# Design review: a minibinder against MraZ

The target was the transcriptional regulator MraZ from Chlorobium luteolum: MAGFIGKEKHAVDEKGRLMIPARFRRKFPETSGSLASKKEPASLYVMKSPDSSLELYLPDVWEEMARTISALSDFHPDERLLKTLMYESLEMVELDRQGRIPLSREFLDHAGITRDVVIIGADTKMIVWEPGRLSEVLEGSSGRFAALAGRYF

The starting design was a minibinder of 66 residues: SMKEKLKKMTASELVELAASMARDMVAIEIEKRGGLGSVTPEEIRSMYDHFLFEFFFRMLQIIYNN

Structure prediction before any mutation:
């Protein structure tokens, strides 16, 4: 399992592509330094996070989480809604030869990204923030989940 | 621990917990805005859907991310 740690400033190019930092790419399994299959380019899942960032997952990590999502019922209204929201918020992308991923306008708009980004390694995932939004989060918000957790745990 | 409790729950149990938390958060937001008369039904549904998604996703992150 990858251990992404660090913070880097980057930019999305005119075609909507974002360079994945080399130090994060070195943590990718099998494809970062061992090309057992050169016909299988590295892939990431990109998620539109409810906190208005983008989250990037290696396929193995996302697929473990997806097992819980796949168990949700298509016939229970909230469970069906969650399946829809999770998959609507998700896209699989491939890294090109230079280590870039394409980000669609929809994903860029979700995160408020026009050019500048901050990419943060968060152990099992990478998080992409628009710098102004990251500043606002660091200055002001406490997590809503943590605030309510005492009522349930 | 919270992680240990969440890991023992089925997918449906996790959704039920997220729904309960979402309802609580909607109530808190309504009060912050000045009470029930300050929001439309469409706004209430949108808040609920957003919090349901946020809390369910957060639970998954706690379960699968160390």
């Amino acid at each position: 399992m990858a251990g992404f740690i660090g913070k880097e400033k980057h930019a999305v190019d005119e075609k909507g592509r974002l360079m994945i930092p080399a130090r994060f790419r070195r943590k990718f399994p099998e494809t970062s330094g061992s090309l057992a299959s050169k016909k299988e380019p590295a892939s990431l899942y990109v998620m539109k996070s409810p906190d208005s960032s983008l989250e990037l997952y290696l396929p193995d990590v996302w697929e473990e989480m997806a097992r819980t999502i796949s168990a949700l019922s298509d016939f229970h209204p909230d469970e069906r809604l969650l399946k829809t929201l999770m998959y609507e918020s998700l896209e699989m992308v491939e890294l090109d030869r230079q280590g870039r991923i394409p980000l669609s306008r929809e994903f860029l708009d979700h995160a408020g990204i026009t050019r500048d980004v901050v990419i943060i390694g968060a152990d099992t995932k990478m998080i992409v923030w628009e710098p102004g939004r990251l500043s606002e989060v660091l200055e002001g918000s406490s997590g809503r989940f943590a605030a309510l957790a005492g009522r349930y745990f | 621990s919270m992680k240990e409790k969440l890991k023992k729950m089925t997918a449906s149990e996790l959704v039920e917990l997220a729904a309960s938390m979402a309802r609580d958060m909607v109530a808190i937001e309504i009060e912050k805005r000045g009470g029930l008369g300050s929001v439309t039904p469409e706004e209430i549904r949108s808040m609920y859907d957003h919090f349901l998604f946020e809390f369910f996703f957060r639970m998954l992150q706690i379960i699968y991310n160390n």

The site on MraZ had a largely hydrophobic stretch formed by M47, P50, I69, L72, L82, L85 and M86, bordered by polar residues such as E55, D78, E79 and T124. The binder's third helix lay along it. A second patch, near the target's C terminus, presented R144, F145, L148, Y152 and F153 and met all three binder helices.

Each variant was made from, and compared with, the working design, meaning the best one so far. All structures and effects described here were predicted, and none rests on a measurement.

## 1. E54W

Binder E54, in the third helix, rested against target P50 and formed a salt bridge with R144. When it came to E54W, predicted binding stayed about where it was, and the swap was not kept. The tryptophan touched target P50 and F145, while binder M59 lost contact with F145. The new hydrophobic contact may have merely offset what was given up.

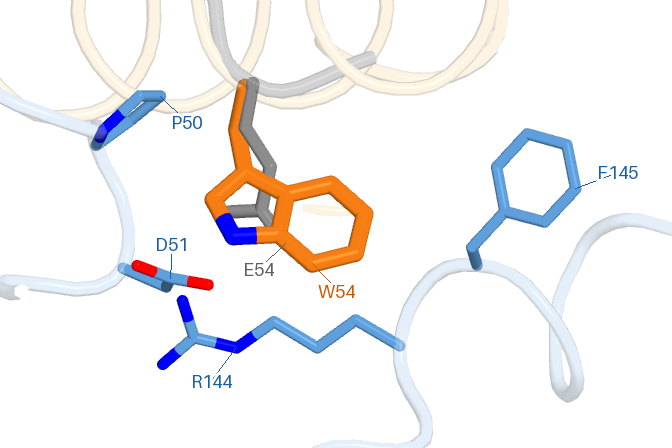
E54W beside target P50, R144 and F145, with the old side chain in gray, the new one in orange and target residues in blue. Each close-up shows one of several predicted models, with close polar atoms joined by dashes; a bond that most other predictions lack is treated as absent in the text.

## 2. D24E and L60K

Binder D24, in the second helix, touched target L148, paired with R151 and hydrogen-bonded to Y152. Binder L60, in the third, lay against target T68 and I69. For this variant, predicted affinity fell far below that of the working design, and both swaps were dropped. The complex could not be modelled reliably, so the new contacts were unknown. A lysine charge against target I69 could be costly, but so could lengthening a well-placed aspartate.

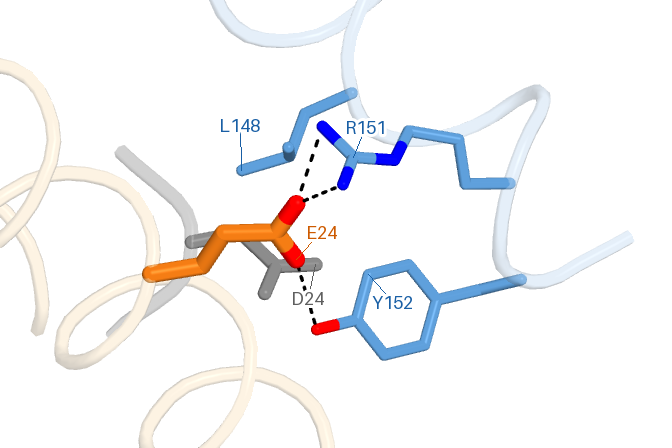
D24E with target L148, R151 and Y152.

## 3. S38A and R58E

Binder S38 sat in a loop with no lasting target contact, and R58, in the third helix, leaned on target F145. With S38A and R58E, the modelled complex seemed more tightly bound, and this became the working design. A38 stayed clear of the target, E58 still met F145, and binder Q61 gained hydrogen bonds to target Y57 and K125. A negative charge may have suited a surface carrying target R144 and K125, although neither swap was tested alone.

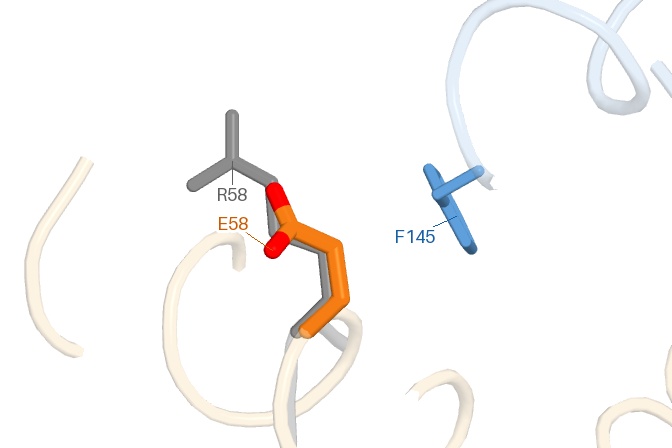
R58E next to target F145.

## 4. S20L and H50D

Binder S20, in the second helix, met target Y152 through packing and a backbone hydrogen bond. Binder H50, in the third, only grazed target P50 and R144. Following S20L and H50D, predicted binding was essentially unaltered, and neither was retained. L20 kept only the backbone bond, which needs no particular side chain, and D50 made no stable contact. A new salt bridge from binder R45 to target D78 came with some lost packing elsewhere.

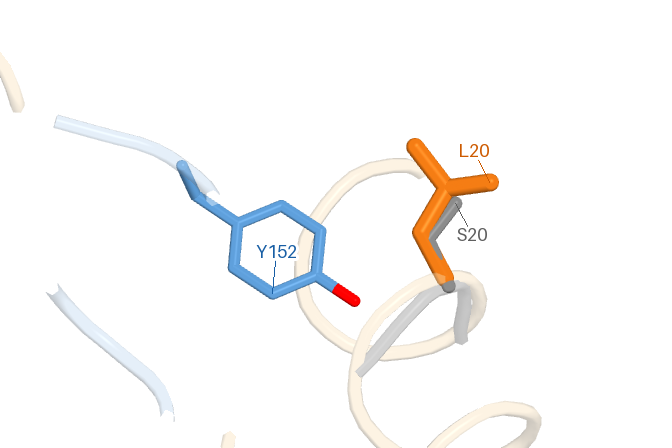
S20L next to target Y152.

## 5. E16Y and M59L

Binder E16, in the second helix, hydrogen-bonded to target H76, and binder M59, in the third, touched target F145. With these swaps, computed binding stayed much as it was, so the working design stood. Y16 found no lasting partner, while L59 preserved the F145 contact. Either the bond to H76 mattered little or the two effects cancelled.

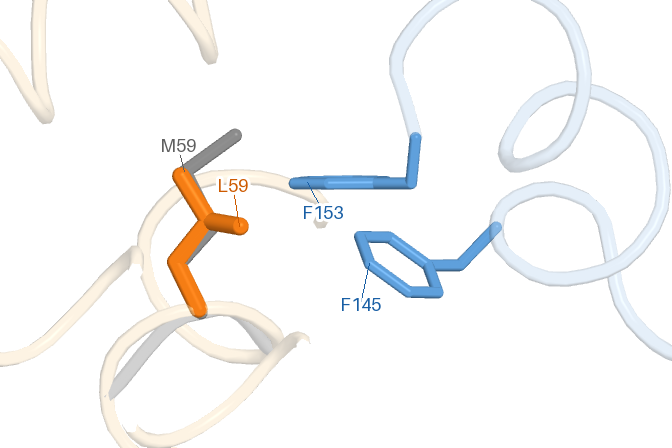
M59L with target F145 and F153.

## 6. L17W

Binder L17, in the second helix, sat against target Y152 and F153. For the L17W variant, predicted affinity stayed about level, and leucine remained. Tryptophan reached the same aromatic residues, which suggested that its larger ring found little useful surface beyond what leucine had covered.

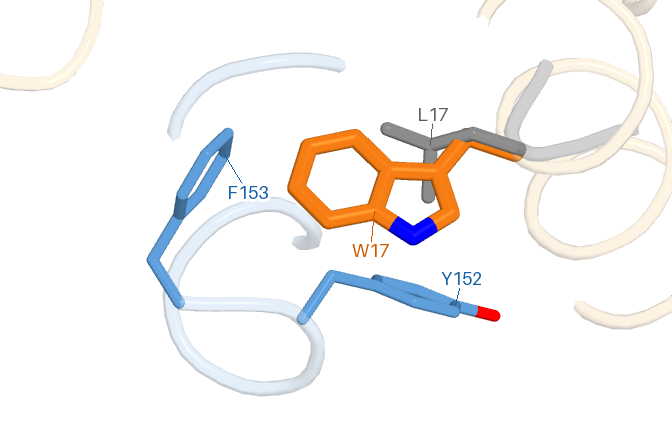
L17W with target Y152 and F153.

## 7. E54Y and F57Y

Binder E54 contacted target P50 and R144, while F57, a helical turn away, covered target M47, P50, E55 and M86. With tyrosine at both positions, the modelled complex seemed about as tightly bound, and the pair was set aside. Y54 lay against P50 and R144 without the salt bridge. Y57 added contact with target S49 and a hydrogen bond to E55 but left M86, so gains and losses plausibly balanced.

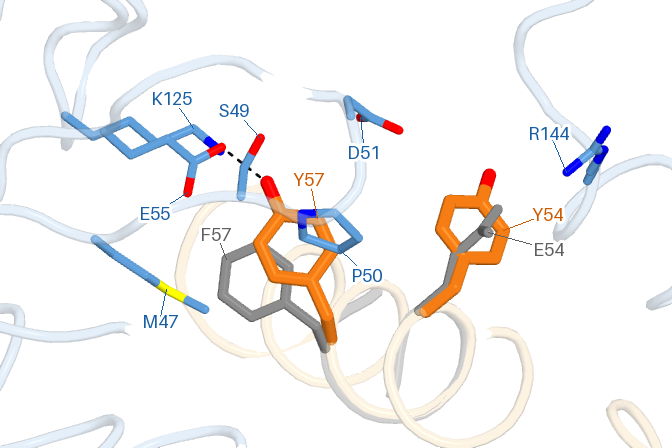
F57Y and E54Y among target M47, S49, P50, E55 and R144.

## 8. A11L

Binder A11, early in the second helix, touched target A71. Following A11L, predicted binding was practically unaltered, and alanine stayed. Leucine extended the contact to target L72, but binder S12 lost its hydrogen bond to target E79. That loss, among other shifts, may have absorbed any benefit from the extra packing.

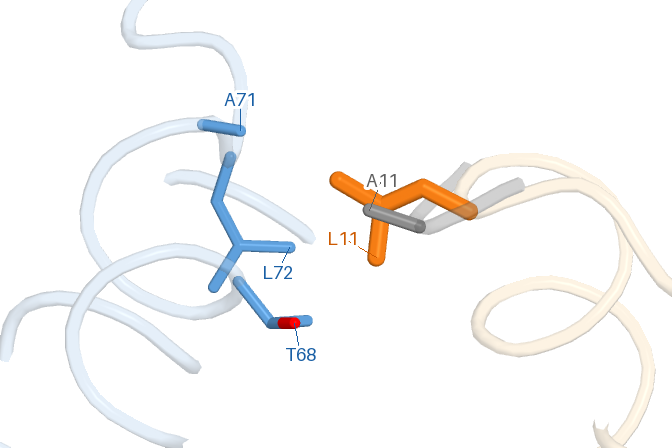
A11L with target T68, A71 and L72.

## 9. F51Y

Binder F51, in the third helix, lay against target R144. When it came to F51Y, expected binding stayed roughly where it was, and the swap was not adopted. Tyrosine met the same arginine without forming a hydrogen bond to the target, so the ring common to both residues probably did the work.

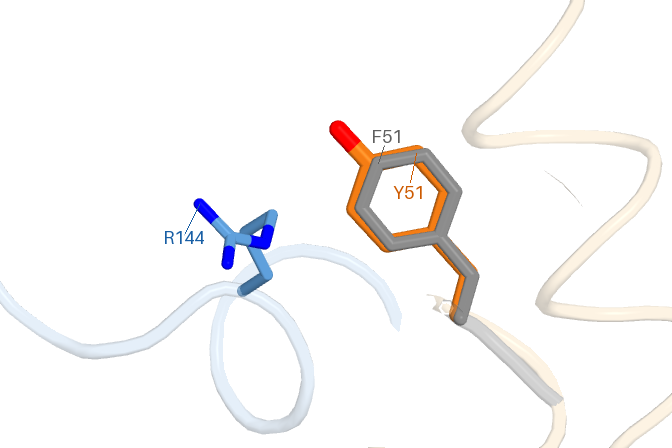
F51Y next to target R144.

## 10. F53V

Binder F53, midway along the third helix, nestled among target M47, P50, L82, L85 and M86. For the F53V variant, predicted affinity fell sharply, and phenylalanine was retained. Valine reached only L82 and L85, and binder D49 and L52 lost their contacts with target L81 and L82, respectively. The short side chain likely left a hydrophobic pocket underfilled, and valine is also less comfortable in a helix.

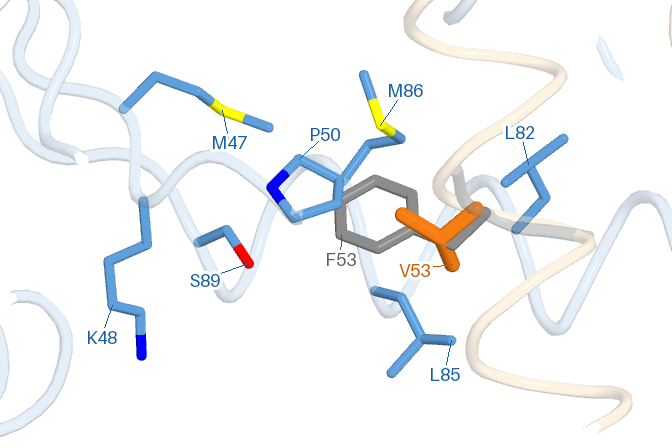
F53V among target M47, P50, L82, L85 and M86.

## 11. E54M and L60S

Binder E54 met target P50 and paired with R144, while binder L60 covered target T68 and I69. With E54M and L60S, the modelled complex seemed far more loosely bound, and the variant was discarded. M54 touched P50 and R144, but S60 had no stable target contact. Since tryptophan and tyrosine had removed the salt bridge at 54 with little predicted effect, losing the leucine was the likelier cause, though it was not isolated.

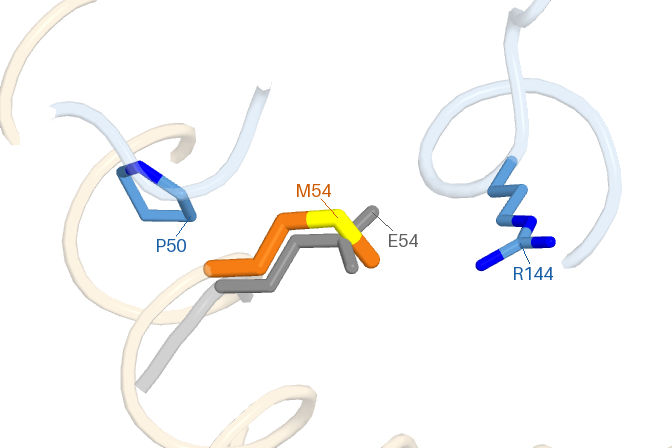
E54M with target P50 and R144.

## 12. S12K and N65W

Binder S12, in the second helix, hydrogen-bonded to target E79, as binder N65, in the terminal loop, did to target T124. Following S12K and N65W, predicted binding was reduced, and neither was kept. K12 only brushed target H76 and E79. W65 spread over target Y57, V61, W62, M65 and T124, but both original hydrogen bonds disappeared, along with the one from binder Q61 to target Y57. Broader packing apparently could not repay those losses.

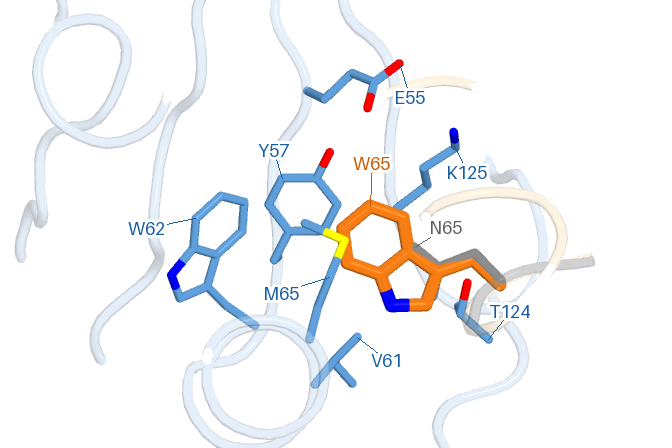
N65W among target Y57, V61, W62, M65 and T124.

## 13. F53Y

Binder F53 occupied the pocket lined by target M47, P50, L82, L85 and M86. As for F53Y, predicted binding stayed about the same, and the working design was unchanged. Tyrosine preserved most of the packing and hydrogen-bonded to target S89 and the backbone of K48. Set beside valine, this suggested that a large ring mattered, while the new bonds perhaps only paid for removing the hydroxyl from water.

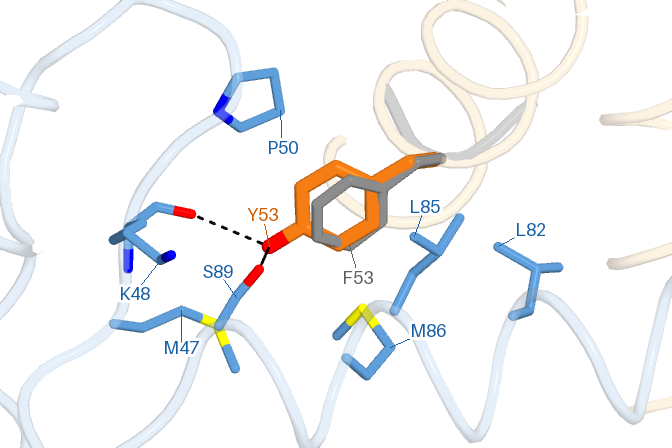
F53Y among target K48, P50, L82, L85, M86 and S89.

## 14. S20K and E58S

Binder S20 had packing and a backbone hydrogen bond with target Y152, and binder E58 touched target F145. For this variant, computed affinity fell, and both swaps were left behind. K20 and S58 retained those partners, though the backbone bond was gone. Both swaps made the binder more positive near target R144 and R151, a possible explanation that did not single out either one.

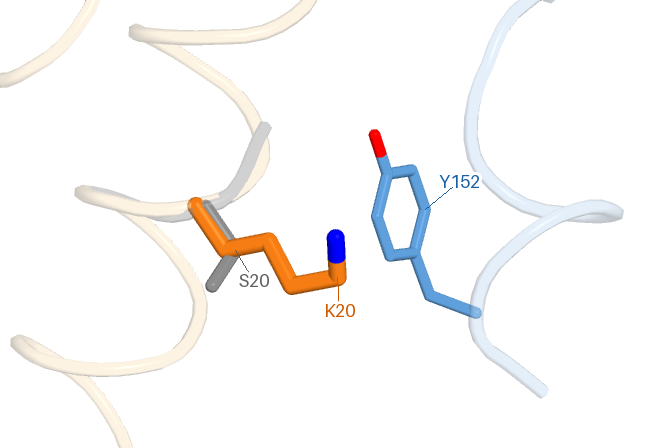
S20K next to target Y152.

## 15. S20V and F55W

Binder S20 again started against target Y152, while F55, in the third helix, touched target R144, F145 and L148. With S20V and F55W, the modelled complex seemed slightly more tightly bound, and it became the working design. V20 met Y152 without the backbone bond, and W55 covered target F145, L148 and A149. Binder M21 shifted from target F145 and L148 to F153. A better hydrophobic fit may have produced the small gain, but the credit could not be divided.

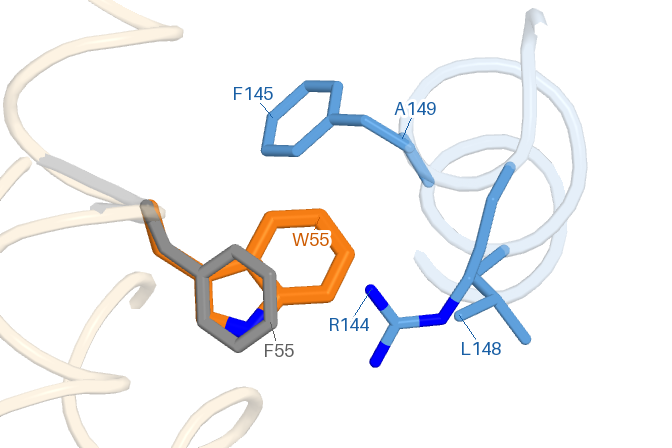
F55W with target R144, F145, L148 and A149.

## 16. M59L

In the new working design, binder M59 no longer had a lasting target contact. Following M59L, predicted binding was enhanced, and the swap was carried forward. Leucine reached target F153, and binder A11 picked up target T68. The same swap had brought no gain in variant 5, where it accompanied E16Y and touched target F145. The repacking that came with V20 and W55 may have given leucine a better seat, or E16Y may have masked an earlier benefit.

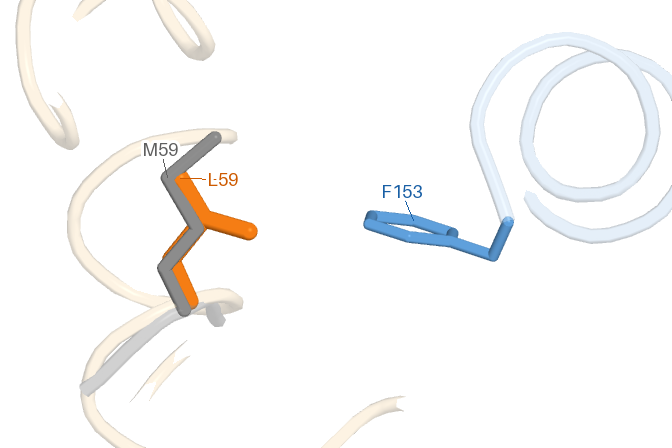
M59L next to target F153.

## 17. M25V and F56M

Binder M25, in the second helix, lay against target R144 and L148, and binder F56, in the third, against target L72, L82 and M86. When it came to M25V and F56M, predicted binding got much worse, and the pair was rejected. V25 scarcely reached its former partners, and M56 held L82 and M86 but lost L72. Packing thinned on both patches at once, so either swap or both could have been responsible.

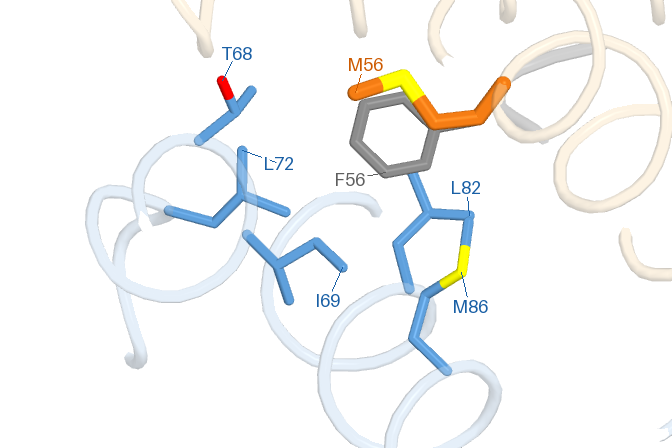
F56M with target L72, L82 and M86.

## 18. N65R

Binder N65 hydrogen-bonded to target T124 and rested against K125. For the N65R variant, predicted affinity fell, and asparagine stayed. Arginine made only glancing contact with T124. As with tryptophan, a larger residue lost the hydrogen bond, which pointed to a need for a compact polar group. Positive charge near target K125 may have added to the cost.

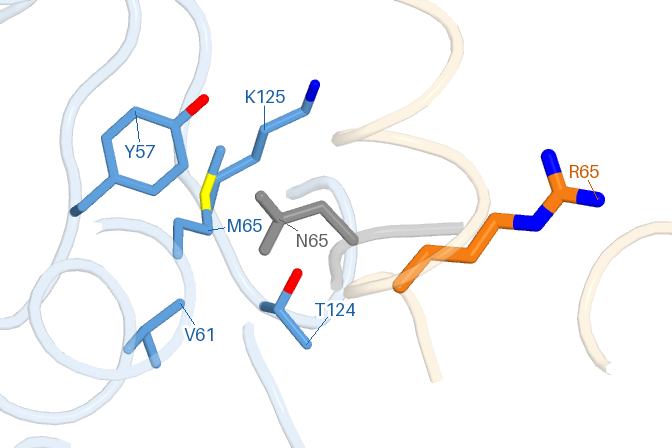
N65R with target Y57, T124 and K125.

## 19. R33K and Q61S

Binder R33, in the second helix, had no regular target partner, whereas Q61, in the third, hydrogen-bonded to target Y57 and K125. With R33K and Q61S, the modelled complex seemed about as tightly bound, and the working design stood. K33 remained uninvolved and S61 only skimmed K125, while binder Y64 gained a backbone hydrogen bond to target T124. The glutamine's bonds were perhaps dispensable, or were compensated by contacts elsewhere.

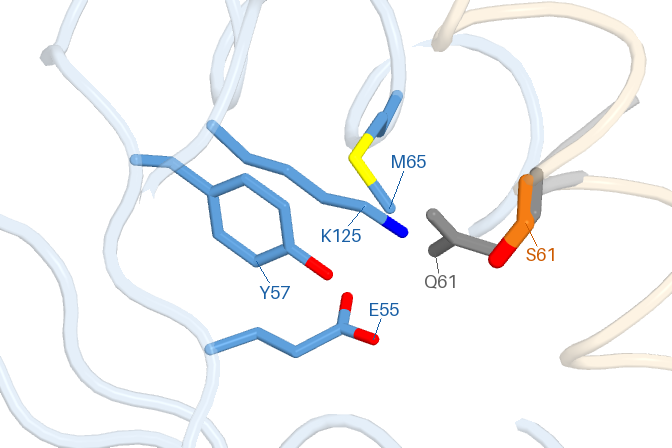
Q61S with target E55, Y57 and K125.

## The resulting design

The best design overall was variant 16, which carried S20V, S38A, F55W, R58E and M59L. It was predicted to bind far better than the starting design, and its interface was modelled with confidence.

Its sequence was: SMKEKLKKMTASELVELAAVMARDMVAIEIEKRGGLGAVTPEEIRSMYDHFLFEWFFELLQIIYNN

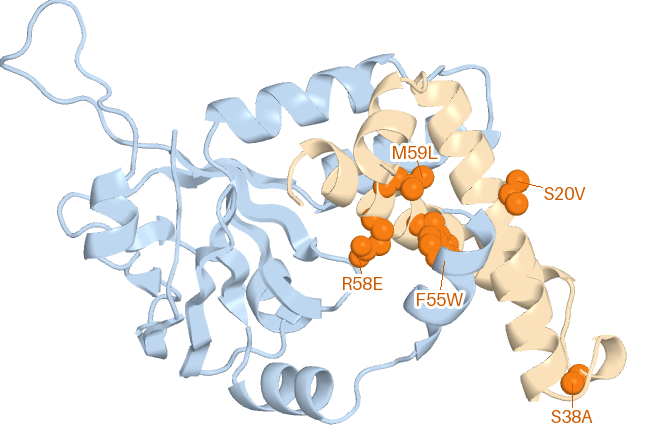
The whole final complex, with the target in pale blue, the binder in pale orange and the side chains that differ from the start as orange spheres.

## What MraZ wanted from a binder

The predictions favored large hydrophobic side chains along the binder's third helix. The clearest case was position 53, where phenylalanine or tyrosine filled the pocket around target P50, L82, L85 and M86. Paired swaps also supported keeping binder L60 against target T68 and I69, binder F56 against target L72, L82 and M86, and the second helix's M25 against target R144 and L148.

At the target's C-terminal patch, they favored binder L59 against target F153, in a background containing V20 and W55. Among polar positions, they favored asparagine at binder 65 for its bond to target T124, and glutamate at 58, although its gain came together with S38A. Binder positions 11, 17, 51 and 54 accepted larger residues without predicted benefit.

The changes to avoid, on these predictions, were a small residue at binder 53 and a bulky one at 65. Less certainly, since they came in pairs, they included polar or charged residues at 60, smaller ones at 25 or 56, changing D24, and added positive charge facing target R144 and R151.